A protein surface that mixes exposed strands, helices, oily side chains and many acidic groups poses an awkward problem: a binder has to shield nonpolar atoms from water without burying charges or backbone groups unpaired. The target here, a DUF1799 domain-containing protein from Pseudomonas, offered such a surface to a 93-residue minibinder. Every structure and binding outcome below was computed, not measured.

Target sequence: MSRNDIPVEQIDIWPDNWPAFTVFEAMSTQWRTGACGATGLDYGVLPSVIRMCGVPLGERQSIFSDIRHMEAEALQVMAEQRDNK

Starting binder sequence: MRIGIFLERAKLSGIEYLIVVALDDNGRPDKIKEFLSRELAAEFIEELIKEGYKVERNPSMPPNYKAESPSPKEKVKGLFDIAKFFMKFELAQ

The two are predicted to dock like this:
């Protein structure tokens, strides 16, 4: 359950994106970092995380592609926050 | 008509999400909503119960059923929205 003090933020998630959502969330502490912040996800652990999240073998290539899209967006958001303050 | 309730937890961050899936009589998803707030999820579930849905608590991911699928562009935009949501949440901490 969520903390009682986390209020009303909501997003709608396509069912097709739920496995990617689960994997991306599980990778939340697996960002590689450089001198200027995050540089990308740790692809060394990603296959294990995908497997442990229960992704069937035939879907893993698709989930990997989904994660790369999410990684790119997350890096762009982090760069914008750094540059546009 | 039935309700699937799925609790998702970020294993490392501890963020919990409730996903409520309302299925019609044909087993197709009618409504899908994610909640960070247990109280808001409970209110939505109560409204669904009043509409005649029956609750089935399920700790696993929803079944692989789709009444419709997003186009490739819609799917990718959805991935971007999820990623953006998480990064805003992480940065607000």
């Amino acid at each position: 359950m969520s903390r009682n003090d986390i209020p009303v933020e909501q997003i709608d998630i396509w069912p097709d994106n739920w496995p990617a959502f689960t994997v991306f969330e599980a990778m939340s502490t697996q960002w590689r970092t450089g001198a200027c912040g995050a540089t990308g996800l740790d692809y060394g652990v990603l296959p294990s995380v995908i497997r442990m999240c229960g992704v069937p073998l035939g879907e893993r290539q698709s989930i990997f592609s989904d994660i790369r899209h999410m990684e790119a967006e997350a890096l762009q958001v982090m760069a914008e926050q750094r540059d546009n303050k | 008509m039935r309700i699937g309730i799925f609790l998702e937890r970020a294993k490392l961050s501890g963020i919990e999400y409730l996903i409520v899936v309302a299925l019609d009589d044909n087993g197709r998803p009618d409504k899908i909503k994610e909640f960070l707030s247990r109280e808001l999820a409970a209110e939505f579930i109560e409204e669904l119960i009043k509409e005649g849905y029956k609750v089935e608590r399920n700790p696993s991911m929803p079944p692989n059923y789709k009444a419709e699928s997003p186009s490739p562009k819609e799917k990718v935009k959805g991935l971007f929205d999820i990623a953006k949501f998480f990064m805003k949440f992480e940065l607000a901490q």

Each variant was made from, and compared with, the best design so far, called the template. Residues belong to the binder unless marked as the target's.

## Positions 34 and 64

Combining p.Glu34Leu and p.Asn64Tyr gave a large predicted gain. The starting binder could not be placed reliably on the target. Now Leu34, in the third strand, paired its backbone with target Ile11 and lay against target Phe21. Loop residue Tyr64 met target Pro19, Pro56 and Glu59, hydrogen bonding to the last. Both side chains plausibly suited these largely nonpolar surroundings better, though their contributions were not separated. This variant became the template.

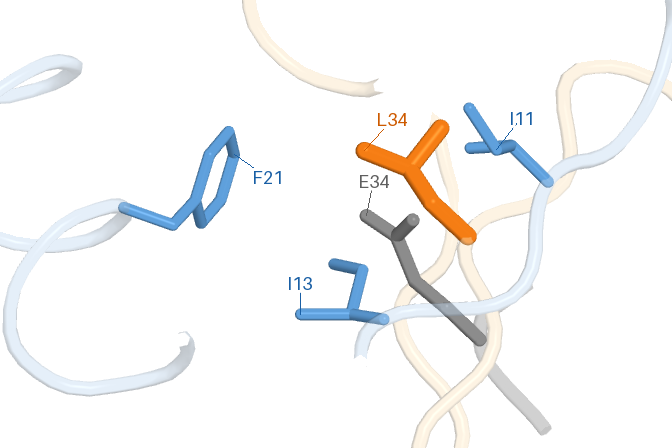
The p.Glu34Leu site with target Ile11, Ile13 and Phe21; close-ups show the old side chain in gray, the new in orange and target residues in blue. Throughout, dashed lines are the polar contacts of just the one model drawn; the description keeps to bonds found in a majority of the models.

## Positions 32 and 64

With p.Ile32Arg and p.Tyr64Val, the binder was predicted to bind much more weakly. Strand residue Ile32 had paired its backbone with target Ile13 and nestled against target Ile13, Pro15 and Trp18, whereas arginine only grazed the surface. Val64 touched target Pro15 in place of tyrosine's partners. Adding charge to a nonpolar patch, removing the ring, or both could have been responsible.

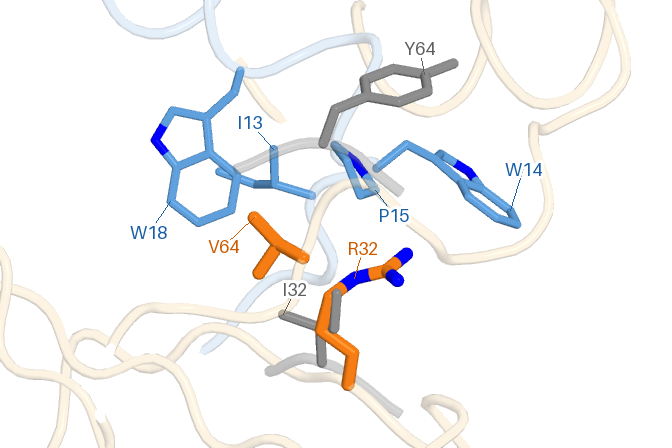
The p.Ile32Arg and p.Tyr64Val replacements near target Ile13, Trp14, Pro15 and Trp18, with the old binder laid onto the new pose.

## Positions 63 and 69

The loop replacements p.Pro63Ser and p.Ser69Gly left predicted binding essentially unchanged. Pro63 had only brushed target Cys53 and Gly54, and serine made no lasting contact. Gly69 gave up a hydrogen bond to target Asp16, which suggested that this bond was dispensable. The template was kept.

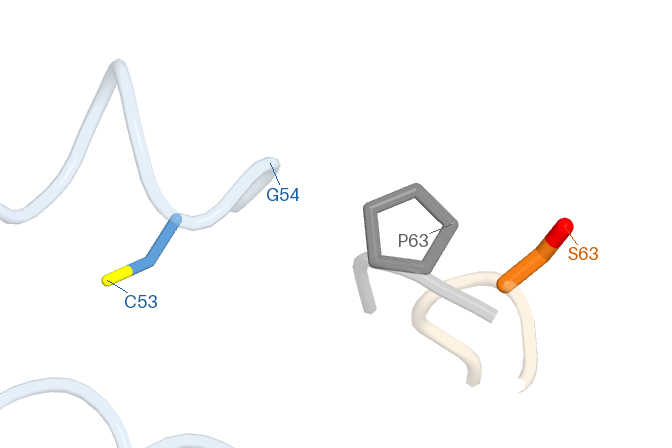
The p.Pro63Ser site beside target Cys53 and Gly54.

## Position 89

In the second helix, p.Phe89Ile was computed to be neutral and was not adopted. Neither side chain held a steady contact with the target, which probably explained the tolerance despite a few shifts elsewhere.

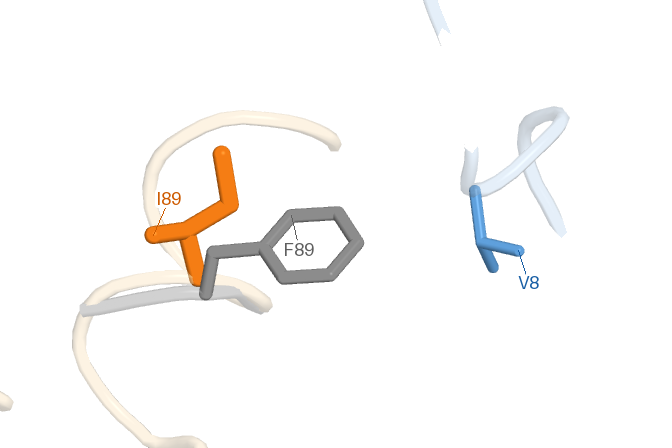
The p.Phe89Ile replacement with target Val8.

## Position 70

The p.Pro70Phe variant was a far poorer predicted binder. Pro70 had rested on target Trp14 and Asp16, while phenylalanine found no steady partner, and the salt bridge from Lys75 to target Asp16 disappeared. Proline restricts backbone rotation, so it may have held this loop in a shape that fitted the target.

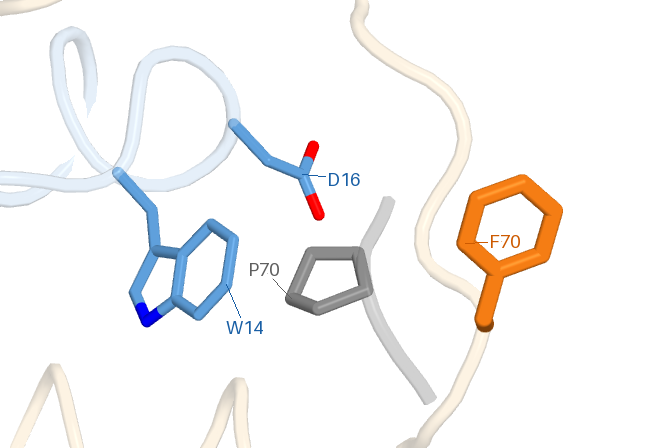
The p.Pro70Phe site with target Trp14 and Asp16.

## Position 29

In another loop, p.Pro29Val was expected to reduce affinity sharply. Valine actually sat more fully against target Pro15 than proline had, so the local contact did not explain the result. Farther away, Lys11 lost its salt bridge to target Glu25 and its contacts with target Ser28 and Thr29, perhaps because a changed loop reseated the binder.

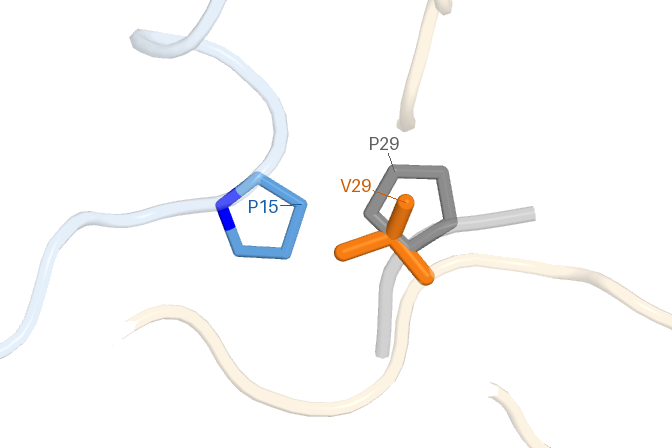
The p.Pro29Val replacement next to target Pro15.

## Position 85

The helix replacement p.Phe85Ile produced a predicted loss. Phe85 had spanned target Val8, Glu9, Gln10 and Ile11, of which isoleucine reached only Val8 and Ile11. A broad ring seemed to cover this extended stretch better than a smaller, branched side chain.

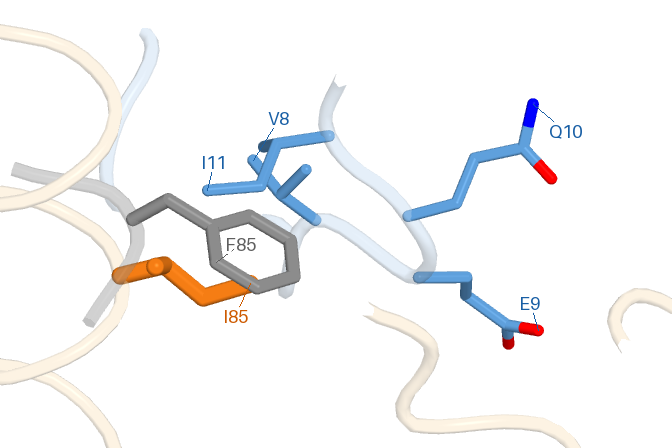
The p.Phe85Ile site along target Val8, Glu9, Gln10 and Ile11.

## Positions 36 and 70

Together, p.Leu36Lys and p.Pro70Tyr were computed to be strongly unfavorable. Their own contacts offered little explanation: Lys36, just past the third strand, kept the backbone hydrogen bond and packing with target Glu9, and Tyr70 still met target Trp14 and Asp16. Losing proline's rigidity would fit both this result and p.Pro70Phe, but the lysine could also have contributed.

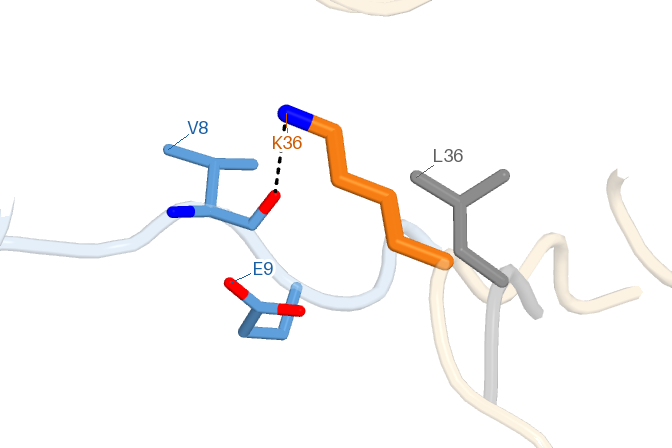
The p.Leu36Lys replacement with target Val8 and Glu9.

## Position 68

A large predicted loss followed p.Glu68Arg. Both loop side chains merely skimmed target Asp16, so the new positive charge gained no salt bridge. Meanwhile, Lys66 lost its bridge to target Glu59, and Ala67 came away from target Asp16. Reversing the charge may have disturbed the surrounding loop.

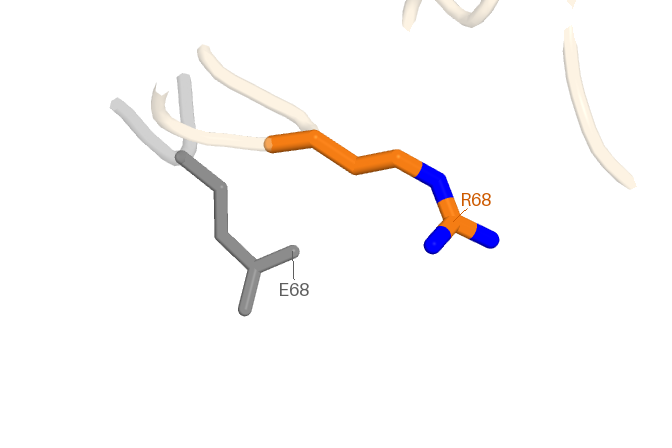
The p.Glu68Arg site, with no target residue near enough to be drawn.

## Position 80

The binder carrying p.Phe80Asp was predicted to bind far more weakly. From the second helix, Phe80 had leaned on target His69 and Glu73; with aspartate, no dependable binding arrangement emerged. The replacement removed a broad packing surface and probably put like charges together near target Glu73.

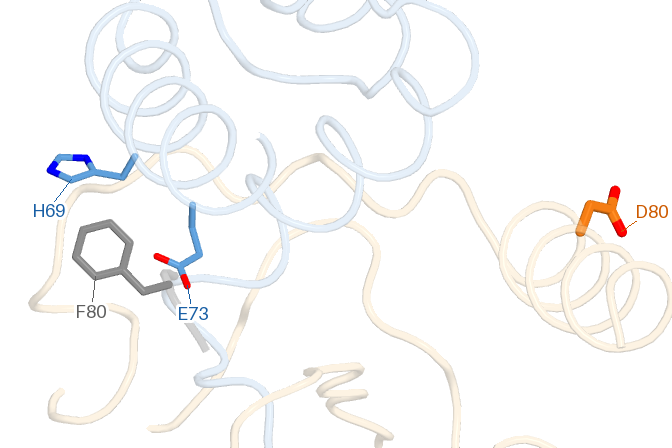
The p.Phe80Asp variant laid onto the earlier pose, with target His69 and Glu73.

## Positions 35 and 68

Pairing p.Phe35Arg with p.Glu68Gln made a much poorer predicted binder. Strand residue Phe35 had lain against target Gln10, while Glu68 had hardly reached target Asp16. The variant's placement was too uncertain to assign new contacts. Losing the ring was a plausible cause, but position 68 had already proved sensitive on its own.

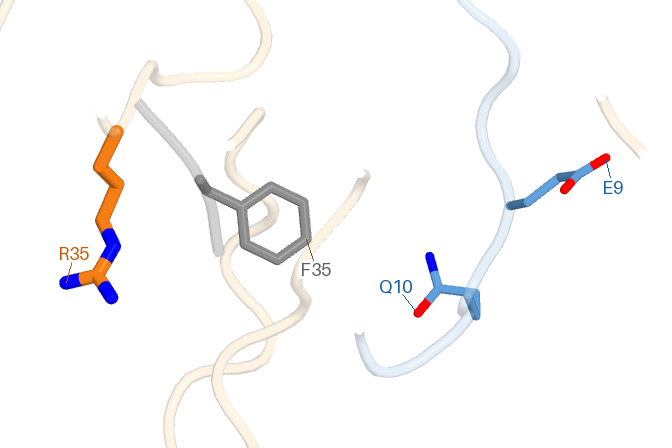
The p.Phe35Arg site with target Glu9 and Gln10.

## Position 21

In the second strand, p.Val21Met was expected to enhance affinity. Valine had made no stable contact with the target, but the longer, flexible methionine reached target Trp18. Tyr65 also settled against that ring and hydrogen bonded to the backbone of target Pro15. Fuller packing around the tryptophan apparently outweighed losing Tyr64's hydrogen bond to target Glu59 and Lys84's salt bridge to target Glu73. This variant became the template.

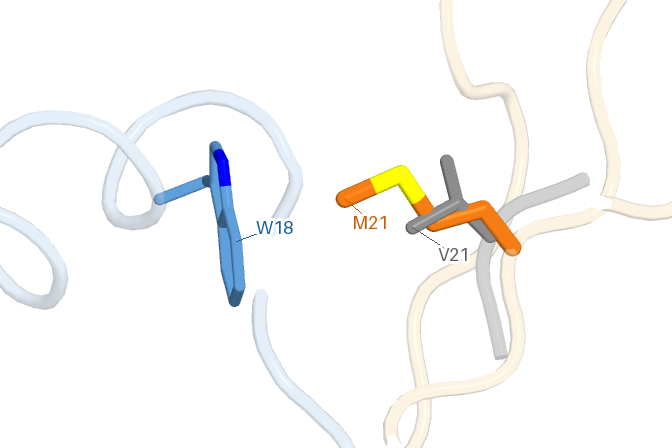
The p.Val21Met replacement beside target Trp18.

## Positions 32 and 65

Introducing p.Ile32Tyr and p.Tyr65Trp brought a large predicted loss. Tyr32 preserved isoleucine's backbone pairing and packing partners. Trp65, however, lost tyrosine's hydrogen bond to target Pro15 and its packing with target Pro15 and Trp18. The patch may have lacked room for the added bulk, although neither replacement was tested alone.

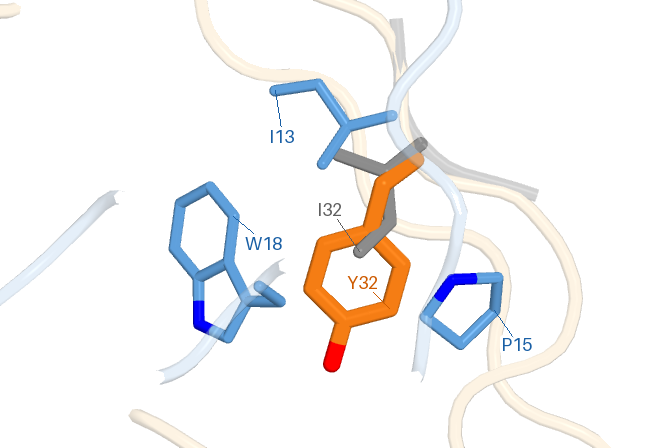
The p.Ile32Tyr site with target Ile13, Pro15 and Trp18.

## Positions 75 and 79

The helix replacements p.Lys75Ile and p.Leu79Lys were computed to be highly unfavorable. Lys75 had formed salt bridges with target Asp16 and Asp66 and hydrogen bonds with target Asn17, while Leu79 had fitted against target Asn17, Asp66 and Met70. No reliable complex was obtained after the swap. The positive charge and the nonpolar group were probably not interchangeable, even one helical turn apart.

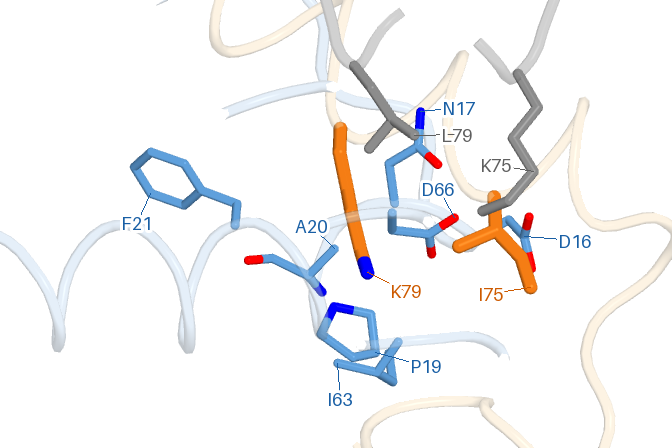
The p.Lys75Ile and p.Leu79Lys variant laid onto the earlier pose, with target residues including Asp16, Asn17 and Asp66.

## Positions 35 and 85

Affinity was expected to fall steeply with p.Phe35Lys and p.Phe85Lys. Both rings had contacted target Gln10, and Phe85 had also covered target Val8, Glu9 and Ile11. The variant could not be positioned with confidence. Flexible, charged lysines presumably substituted poorly for flat rings, even with an acidic target residue nearby.

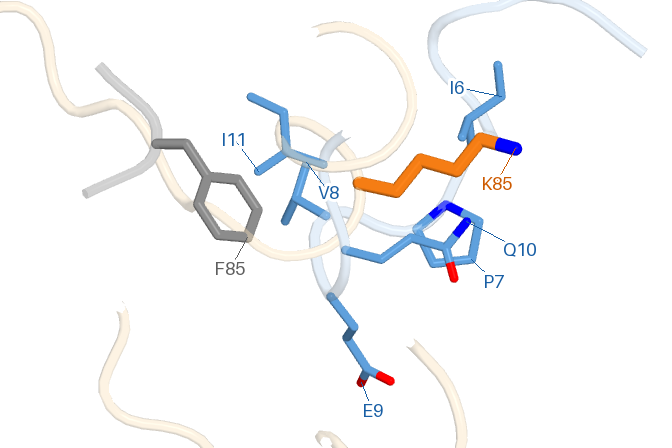
The p.Phe85Lys site, with the variant laid onto the earlier pose along target Ile6 through Ile11.

## Position 64

Predicted binding held steady with p.Tyr64Phe. Phenylalanine retained target Pro19, Val55, Pro56 and Glu59 as partners, losing only target Gly54. The ring therefore seemed to matter more than the hydroxyl, consistent with the template already lacking the hydrogen bond to target Glu59. Tyrosine stayed.

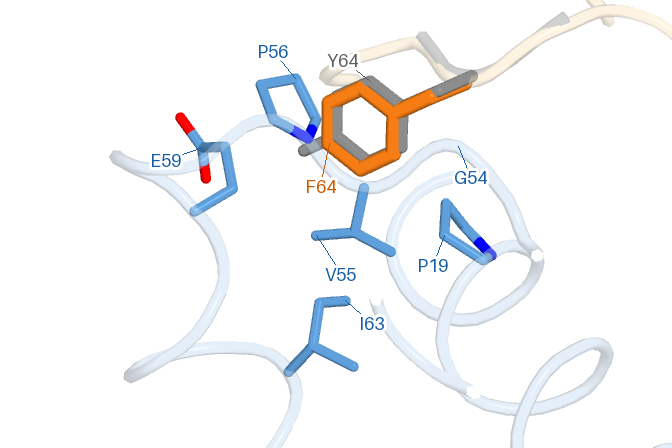
The p.Tyr64Phe replacement among target Pro19, Gly54, Val55, Pro56, Glu59 and Ile63.

## Position 81

The p.Asp81Ser variant was predicted to bind about as tightly as the template, which was retained. Aspartate and serine each made only glancing contact with target Ile11, so this helix position probably contributed little to the interface.

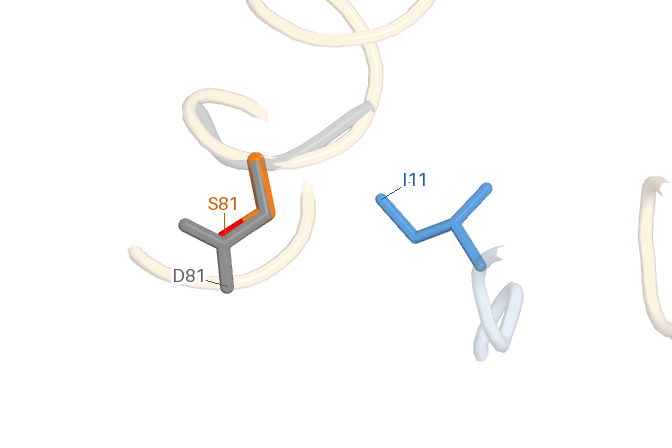
The p.Asp81Ser site near target Ile11.

## Positions 29 and 83

Combining p.Pro29Val and p.Ala83His gave a far poorer predicted binder. Pro29 had lightly touched target Pro15, and Ala83 had tucked against target Phe24, Met70 and Glu73; the variant had no trustworthy placement. Histidine may have crowded that spot, but p.Pro29Val alone had caused a large predicted loss, leaving histidine's role unresolved.

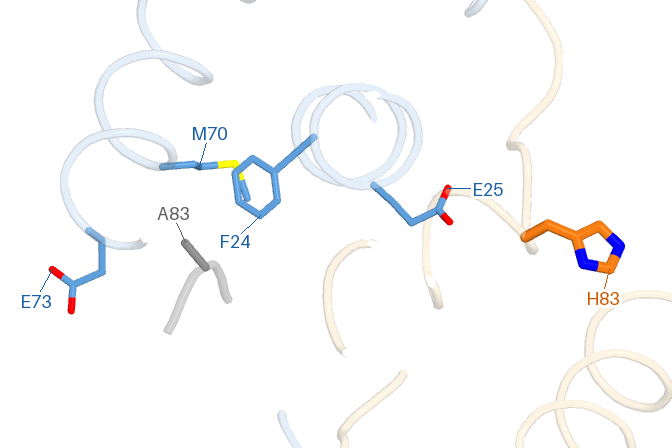
The p.Ala83His site, with the variant laid onto the earlier pose beside target Phe24, Glu25, Met70 and Glu73.

## What the predictions favored

The best design carried p.Val21Met, p.Glu34Leu and p.Asn64Tyr. It had a confidently modelled interface and was predicted to bind much more tightly than the start.

Final binder sequence: MRIGIFLERAKLSGIEYLIVMALDDNGRPDKIKLFLSRELAAEFIEELIKEGYKVERNPSMPPYYKAESPSPKEKVKGLFDIAKFFMKFELAQ

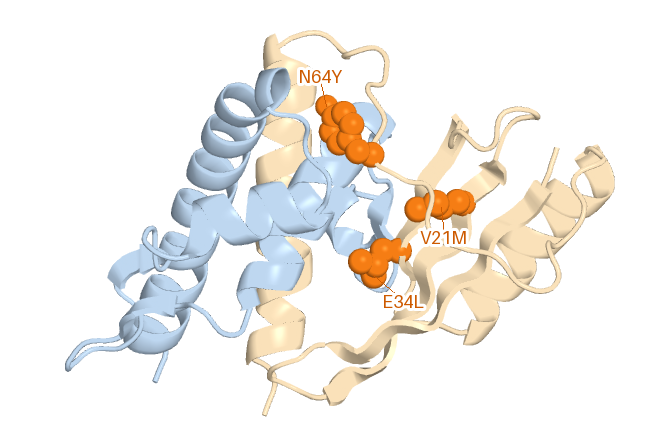
The whole final complex, with the target in pale blue, the binder in pale orange and side chains that differ from the start as orange spheres.

The predictions favored a binder whose backbone at positions 32, 34 and 36 paired with target Ile13, Ile11 and Glu9, surrounded by well-fitted nonpolar side chains. Met21, Ile32 and Tyr65 gathered around target Trp18, and Leu34 covered target Phe21. Aromatic rings suited position 64, where tyrosine and phenylalanine served about equally, position 80 against the target helix, and position 85 along the target strand, where Phe35 also lay.

The favored designs kept Lys75 between target Asp16 and Asp66, nonpolar Leu79 and small Ala83, although these were only changed in pairs of replacements. Prolines were preferred at 29 and 70, probably for loop shape, while positions 63, 69, 81 and 89 tolerated the replacements tried.

The predictions argued against charged residues at the nonpolar packing positions, enlarging 32 and 65 together, and reversing the charge at 68. Despite the target's many acidic groups, every variant that introduced a lysine or arginine was a much poorer predicted binder.